Client: What surface does this 66-residue minibinder cover on its target, a cyanobacterial MTH1187 family thiamine-binding protein?

Target: MPHVLVQVHLVPIGTGSTSVSRYVAAAEKVLRAQAERYGIKHQLHPMSSTLEGDLDAIYAVVRQMQEAMFVEGALRVSTSLRIDDRRDKPPRAMGSKVDSVNAKL

Starting binder: SNQAKAEYDAAYREFASEMVERRAAYLKENGITGDPSEETLKAFKEKEAPDYKAFKETMARLAAKI

Computed backbone of the complex, before any changes:
């Protein structure tokens, strides 16, 4: 299965509050707990998380993150994935992509 | 193992689906047709606290198998 980079963004809806941090925390806890077991590297950003690893493994963990938000109490979850699946060269690590851009600045 | 990962994922999905259904019934019983208040969602979780505790224990046990 391809080794990919994925940016994931989950938005809980119907929480009764403008603060969504509890729901984001629930999803992040799942990501942190499962990433090592699935061989996924991850980095939290203010508006999203970047995941690196096997695509099937990433789909499984993202599904668990969605379920964590429903368990926490969300009525609806909007999930966005942006997948960079490069097969013309060896798979990129997260730092490699940033380094490549930096080298061209 | 793959079987342990599948078991963990299935248990999580099953509990989430169950809570979604129970929560929807709870909101309907209380006449809530729009977005519920934070207090209402908290009250639901408190009502279901034994099953939430059991879920946490189950997921910890399943995670240890992975």
């Amino acid at each position: 299965m391809p080794h990919v980079l994925v940016q994931v963004h989950l938005v809980p809806i119907g929480t009764g509050s403008t603060s969504v941090s509890r729901y984001v925390a629930a999803a992040e806890k799942v990501l942190r707990a499962q990433a090592e077991r699935y061989g996924i590297k991850h980095q939290l950003h203010p508006m999203s998380s970047t995941l690196e690893g096997d695509l099937d493994a990433i789909y499984a963990v993202v599904r668990q993150m969605q379920e964590a938000m429903f368990v926490e109490g969300a009525l609806r979850v909007s999930t966005s994935l942006r997948i960079d699946d490069r097969r013309d060269k060896p798979p990129r690590a997260m730092g490699s992509k940033v380094d490549s851009v930096n080298a061209k600045l | 193992s793959n079987q342990a990962k599948a078991e963990y994922d299935a248990a999580y999905r099953e509990f989430a689906s169950e809570m979604v259904e129970r929560r929807a019934a709870y909101l309907k019983e209380n006449g809530i047709t729009g977005d519920p208040s934070e207090e209402t969602l908290k009250a639901f979780k408190e009502k279901e606290a034994p099953d939430y505790k059991a879920f946490k224990e189950t997921m910890a046990r399943l995670a240890a198998k992975i």

Consultant: Its two helices cover a largely helical face, running from the target's Arg37 past Glu67 and Val71 to Arg22 and the loops around Thr15 and Gly73. Every structure and binding effect here is computed, not measured.

Client: Does the binder mutation D9S do anything to binding?

Consultant: Not really, it's predicted to be neutral. Asp9 only grazes the target, while serine hydrogen-bonds to the target's Gln64 without evident benefit. The starting design remains the current lead.

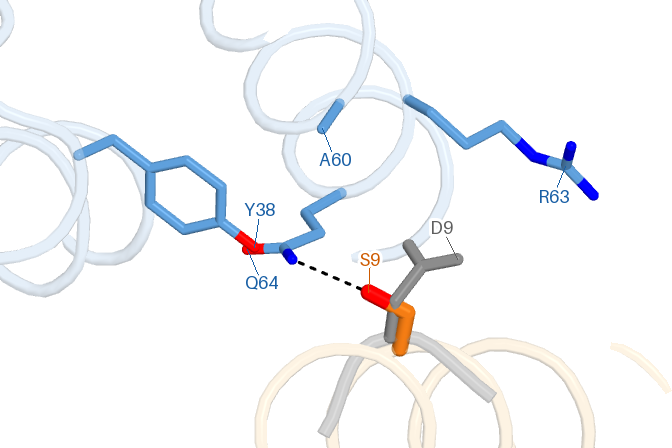
D9S near the target's Arg63 and Gln64, with the old side chain gray, the new one orange and target residues blue. Here and below, any dashes link polar atoms that lie close in one sampled model; only those that persist from model to model count as bonds in the text.

Client: Is Y12L likely to be harmful?

Consultant: No, likely beneficial. Tyr12 lies against the target's Val30, Glu67, Ala68 and Val71. Leucine meets Gln64 and Glu67, and the binder's Phe55 now reaches Val71, so a smaller hydrophobic side chain may let the helices settle closer. This mutant becomes the current lead.

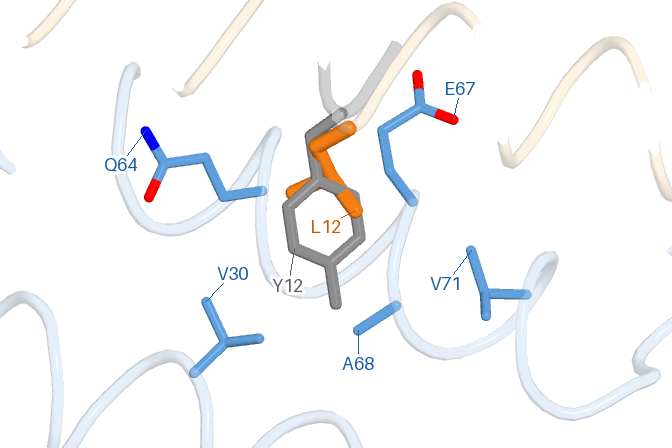
Y12L with the target's Val30, Gln64, Glu67 and Val71.

Client: How does A64K look?

Consultant: Promising: predicted binding improves, and the mutation is kept. Both alanine and lysine merely brush the target's Arg37, so the gain seems indirect. The binder's Ala4 and Lys5 gain contact with Arg37 and its Tyr8 trades the target's Gln64 for Val30, while its Ile66 leaves Arg37.

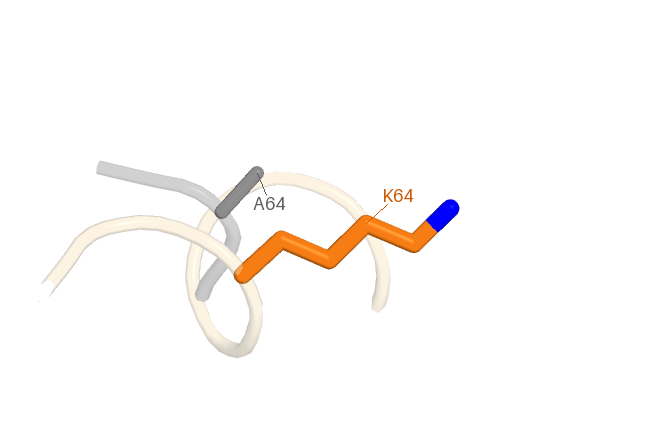
A64K, with the old binder laid onto the new pose and no target residue close enough to draw.

Client: Would a mutant with A4E and Y52I bind better or worse than the current lead?

Consultant: Worse, by prediction, so neither is kept. Glu4 turns a simple contact with the target's Arg37 into a salt bridge, but Ile52 loses tyrosine's packing and backbone hydrogen bond with the target's Val71. That loss may outweigh the bridge, though the effects aren't separated.

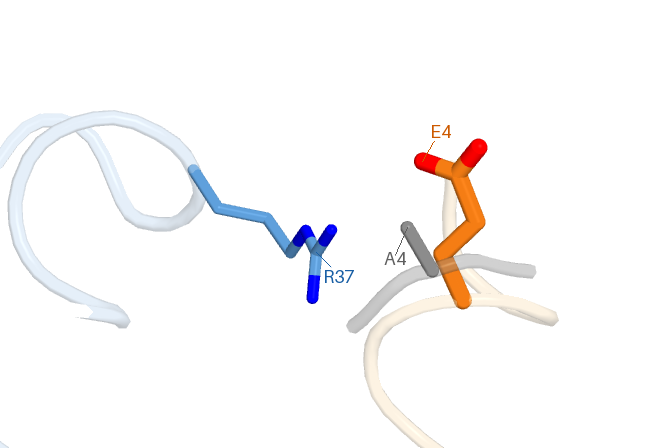
A4E with the target's Arg37.

Client: How does R13S alter the interaction?

Consultant: The predicted interaction is greatly diminished, with no reliable placement for the binder. Arg13 rests against the target's Arg63, so removing a like charge might seem helpful. Perhaps its long side chain supplies packing, or helix stability, that serine cannot.

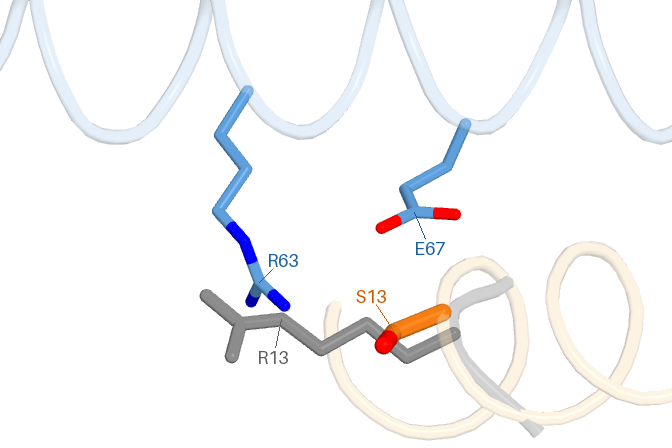
R13S laid onto the earlier design's pose, with the target's Arg63 and Glu67.

Client: Does A63L affect binding at all?

Consultant: Yes, it sharply weakens predicted binding. Ala63 hydrogen-bonds through its backbone to the target's Arg37. Leucine instead presses against Ala33 and Arg37, and the binder's Tyr8 loses the target's Val30 and Ala33, suggesting that the added bulk displaces it.

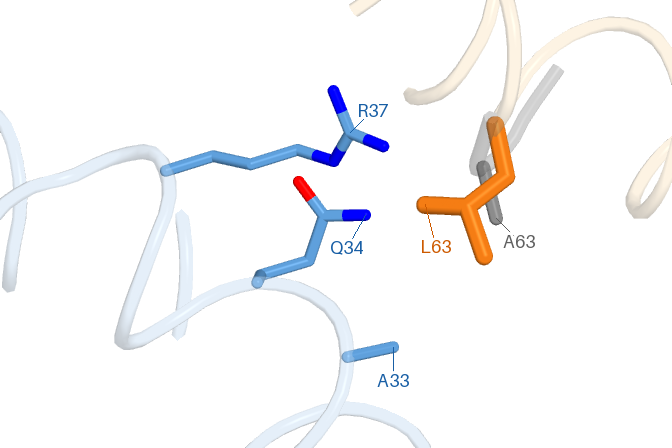
A63L with the target's Ala33, Gln34 and Arg37, the old binder laid onto the new pose.

Client: Is Y8K likely to hurt?

Consultant: Yes, likely very harmful, and the modelled arrangement becomes uncertain. Tyr8 covers the target's Val30, Ala33 and Gln34. A flexible, charged lysine is probably a poor substitute for a broad ring on that mostly nonpolar patch.

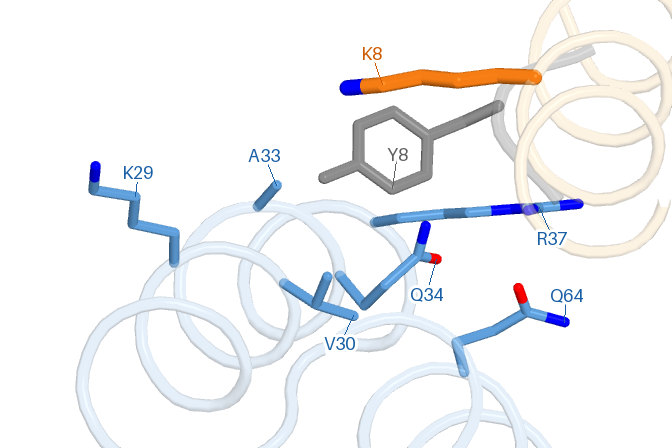
Y8K with the target's Val30, Ala33 and Gln34.

Client: What is the outlook for L41F?

Consultant: Poor; predicted binding deteriorates badly. Leu41 touches the target's Thr15, and phenylalanine reaches Gly14 and Gly73 too. Yet the binder's distant Ala4 and Lys5 lose their packing with the target's Arg37, as though the ring wedges between the loops and shifts the whole binder.

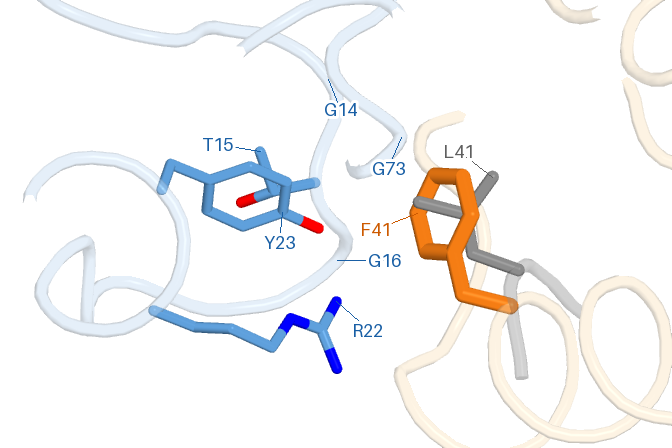
L41F with the target's Gly14, Thr15 and Gly73.

Client: Would S37D with K45N bind better or worse?

Consultant: Much worse than the current lead, in the prediction. Binder position 37 only skims the target's Gly16 as either residue, while Asn45 gives up lysine's salt bridge to the target's Glu72. The lost bridge is the likelier cause, but this pair cannot establish that.

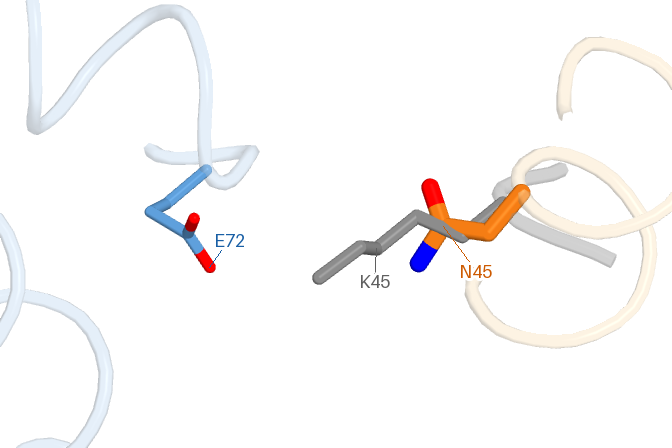
K45N with the target's Glu72.

Client: What does Y52F do to the interaction?

Consultant: The computed interaction is heavily diminished. Phenylalanine still lies against the target's Val71 but lacks the hydroxyl that bonds to its backbone. New hydrogen bonds from the binder's Tyr8 and Asp9 don't compensate. Since isoleucine also lacks that hydroxyl, the bond looks important.

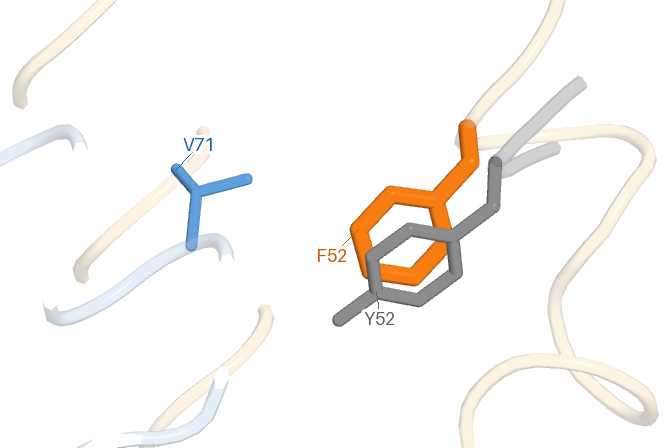
Y52F with the target's Val71.

Client: Does E38F make any difference?

Consultant: Yes, predicted binding weakens drastically, and no trustworthy pose emerges. Glu38 touches the target's Gly16 and forms a salt bridge with Arg22. Phenylalanine cannot pair with that charge and may crowd the loop.

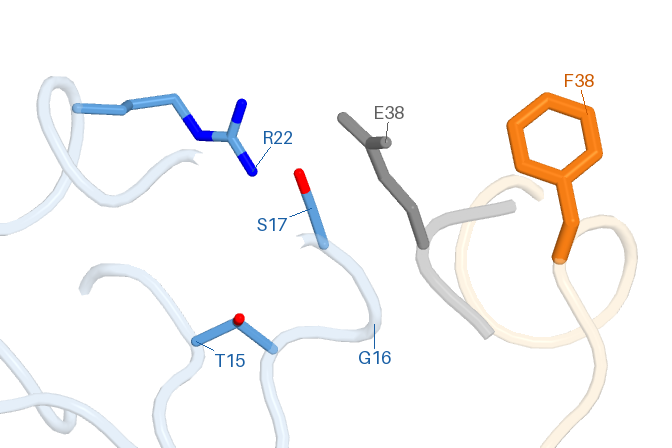
E38F laid onto the earlier design's pose, with the target's Gly16 and Arg22.

Client: Is K65R likely to do harm?

Consultant: No, likely neutral, and the current lead stands. Lys65 bonds through its backbone to the target's Arg37, whereas arginine makes no lasting contact. That bond near the binder's tip appears dispensable.

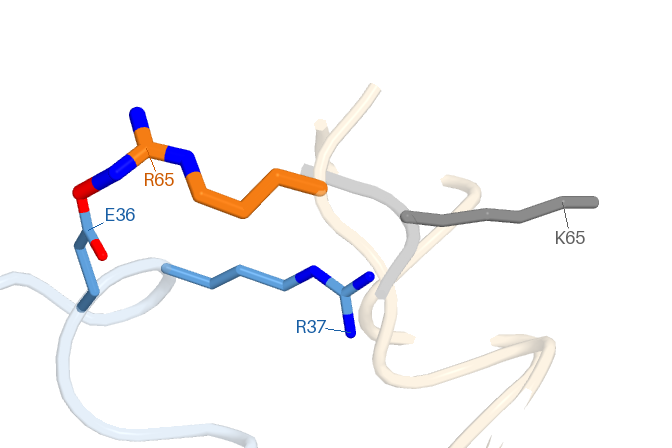
K65R with the target's Glu36 and Arg37.

Client: How does K5R look for binding?

Consultant: Poor; predicted binding falls steeply. Arginine meets the target's Arg37 and Tyr38 just as lysine does, and the only contact lost is between the binder's Tyr8 and the target's Val30. The contacts don't explain so large a drop.

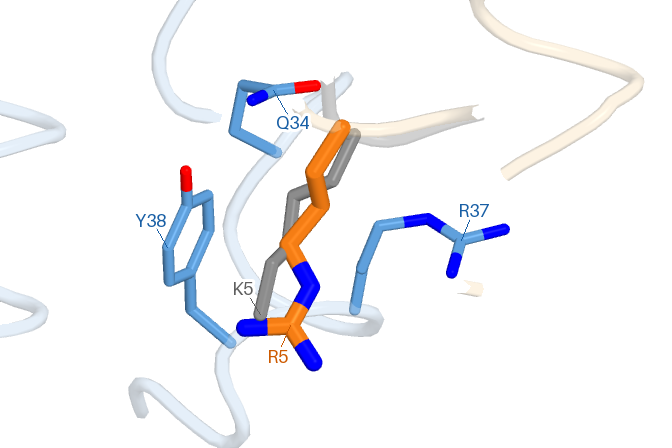
K5R with the target's Gln34, Arg37 and Tyr38.

Client: Would the A16K mutant bind better or worse?

Consultant: Far worse is the prediction, with the binder's position left in doubt. Ala16 sits against the target's Glu67. Lysine offers an opposite charge, but there is probably no room for it where the helices meet.

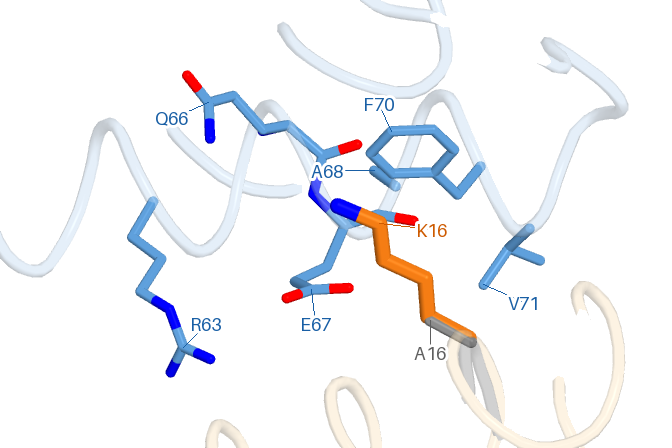
A16K laid onto the earlier design's pose, with the target's Arg63, Glu67 and Phe70.

Client: How does E38Y change the interaction?

Consultant: It is expected to be severely diminished, again without a dependable pose. Tyrosine can hydrogen-bond but, like phenylalanine, is bulky and lacks Glu38's charge for the target's Arg22. Either feature could be responsible.

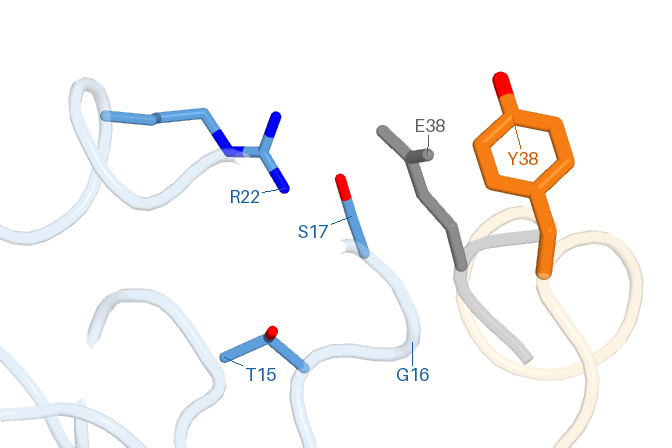
E38Y laid onto the earlier design's pose, with the target's Gly16 and Arg22.

Client: Do D35S and L41I together do anything to binding?

Consultant: Yes, they strengthen predicted binding, and this mutant becomes the current lead. Ser35 hardly reaches the target's Gly14, like aspartate before it, and Ile41 keeps leucine's contact with Thr15. The binder's Arg23 switches a backbone hydrogen bond from the target's Val71 to Ala74. The fit along the loops may improve, but neither mutation can be credited alone.

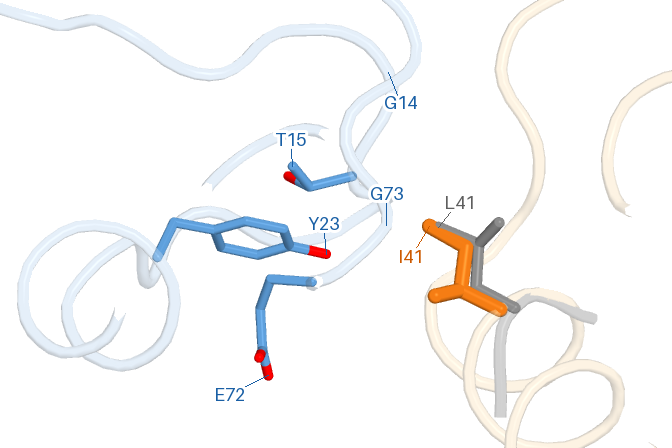
L41I with the target's Gly14, Thr15 and Gly73.

Client: Is K45I likely to be damaging?

Consultant: Yes, likely very damaging. Lys45 holds the target's Glu72 by both a salt bridge and a backbone hydrogen bond, while isoleucine scarcely reaches it. Together with the asparagine mutant, this suggests a need for a long, positive side chain.

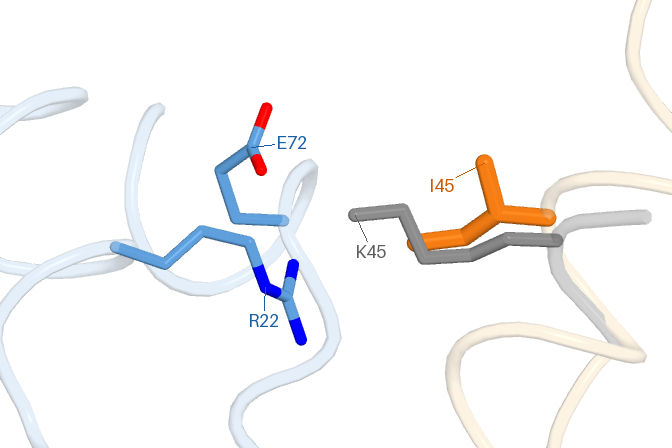
K45I with the target's Arg22 and Glu72.

Client: How do A24V and A63G look together?

Consultant: Unremarkable, with predicted binding about unchanged, so neither is kept. Val24 gains a faint contact with the target's Leu75, and Gly63 loses alanine's backbone bond to the target's Arg37. Unless the effects cancel, leucine's problem at binder position 63 is more plausibly bulk than that lost bond.

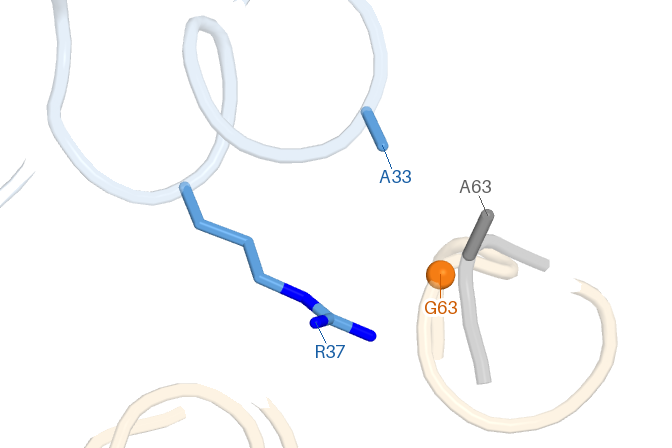
A63G with the target's Ala33 and Arg37.

Client: Which design comes out best, and what does this target want?

Consultant: The best carries Y12L, A64K, D35S and L41I. It is predicted to bind far better than the start, with a confidently modelled interface.

Final binder: SNQAKAEYDAALREFASEMVERRAAYLKENGITGSPSEETIKAFKEKEAPDYKAFKETMARLAKKI

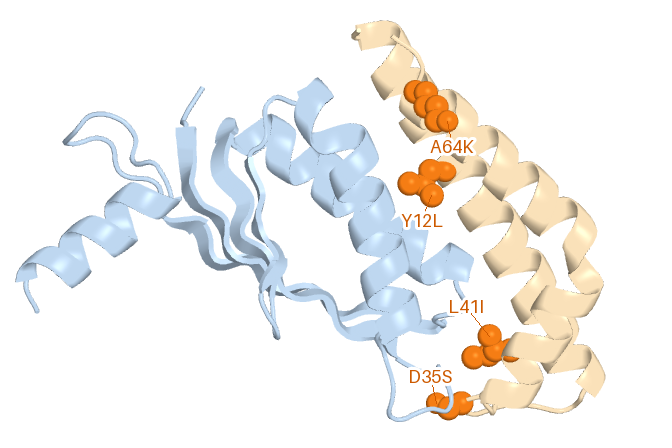
The final complex, target pale blue and binder pale orange, with side chains that differ from the start as orange spheres.

Consultant: The predictions favor specific polar anchors on the binder: acidic Glu38 for the target's Arg22, basic Lys45 for its Glu72, and Tyr52's hydroxyl for its Val71 backbone. For packing, they favor the binder's aromatic Tyr8 over the target's Val30 and Ala33, Leu12 and small Ala16 against its Glu67, and an aliphatic residue at binder position 41 beside its Thr15. They also favor the binder's Lys5, Arg13 and Lys64, for less evident reasons.

They disfavor removing those anchors, long or bulky side chains at binder positions 16 and 63, and aromatic rings at 38 and 41. Extra contacts alone don't ensure better predicted binding.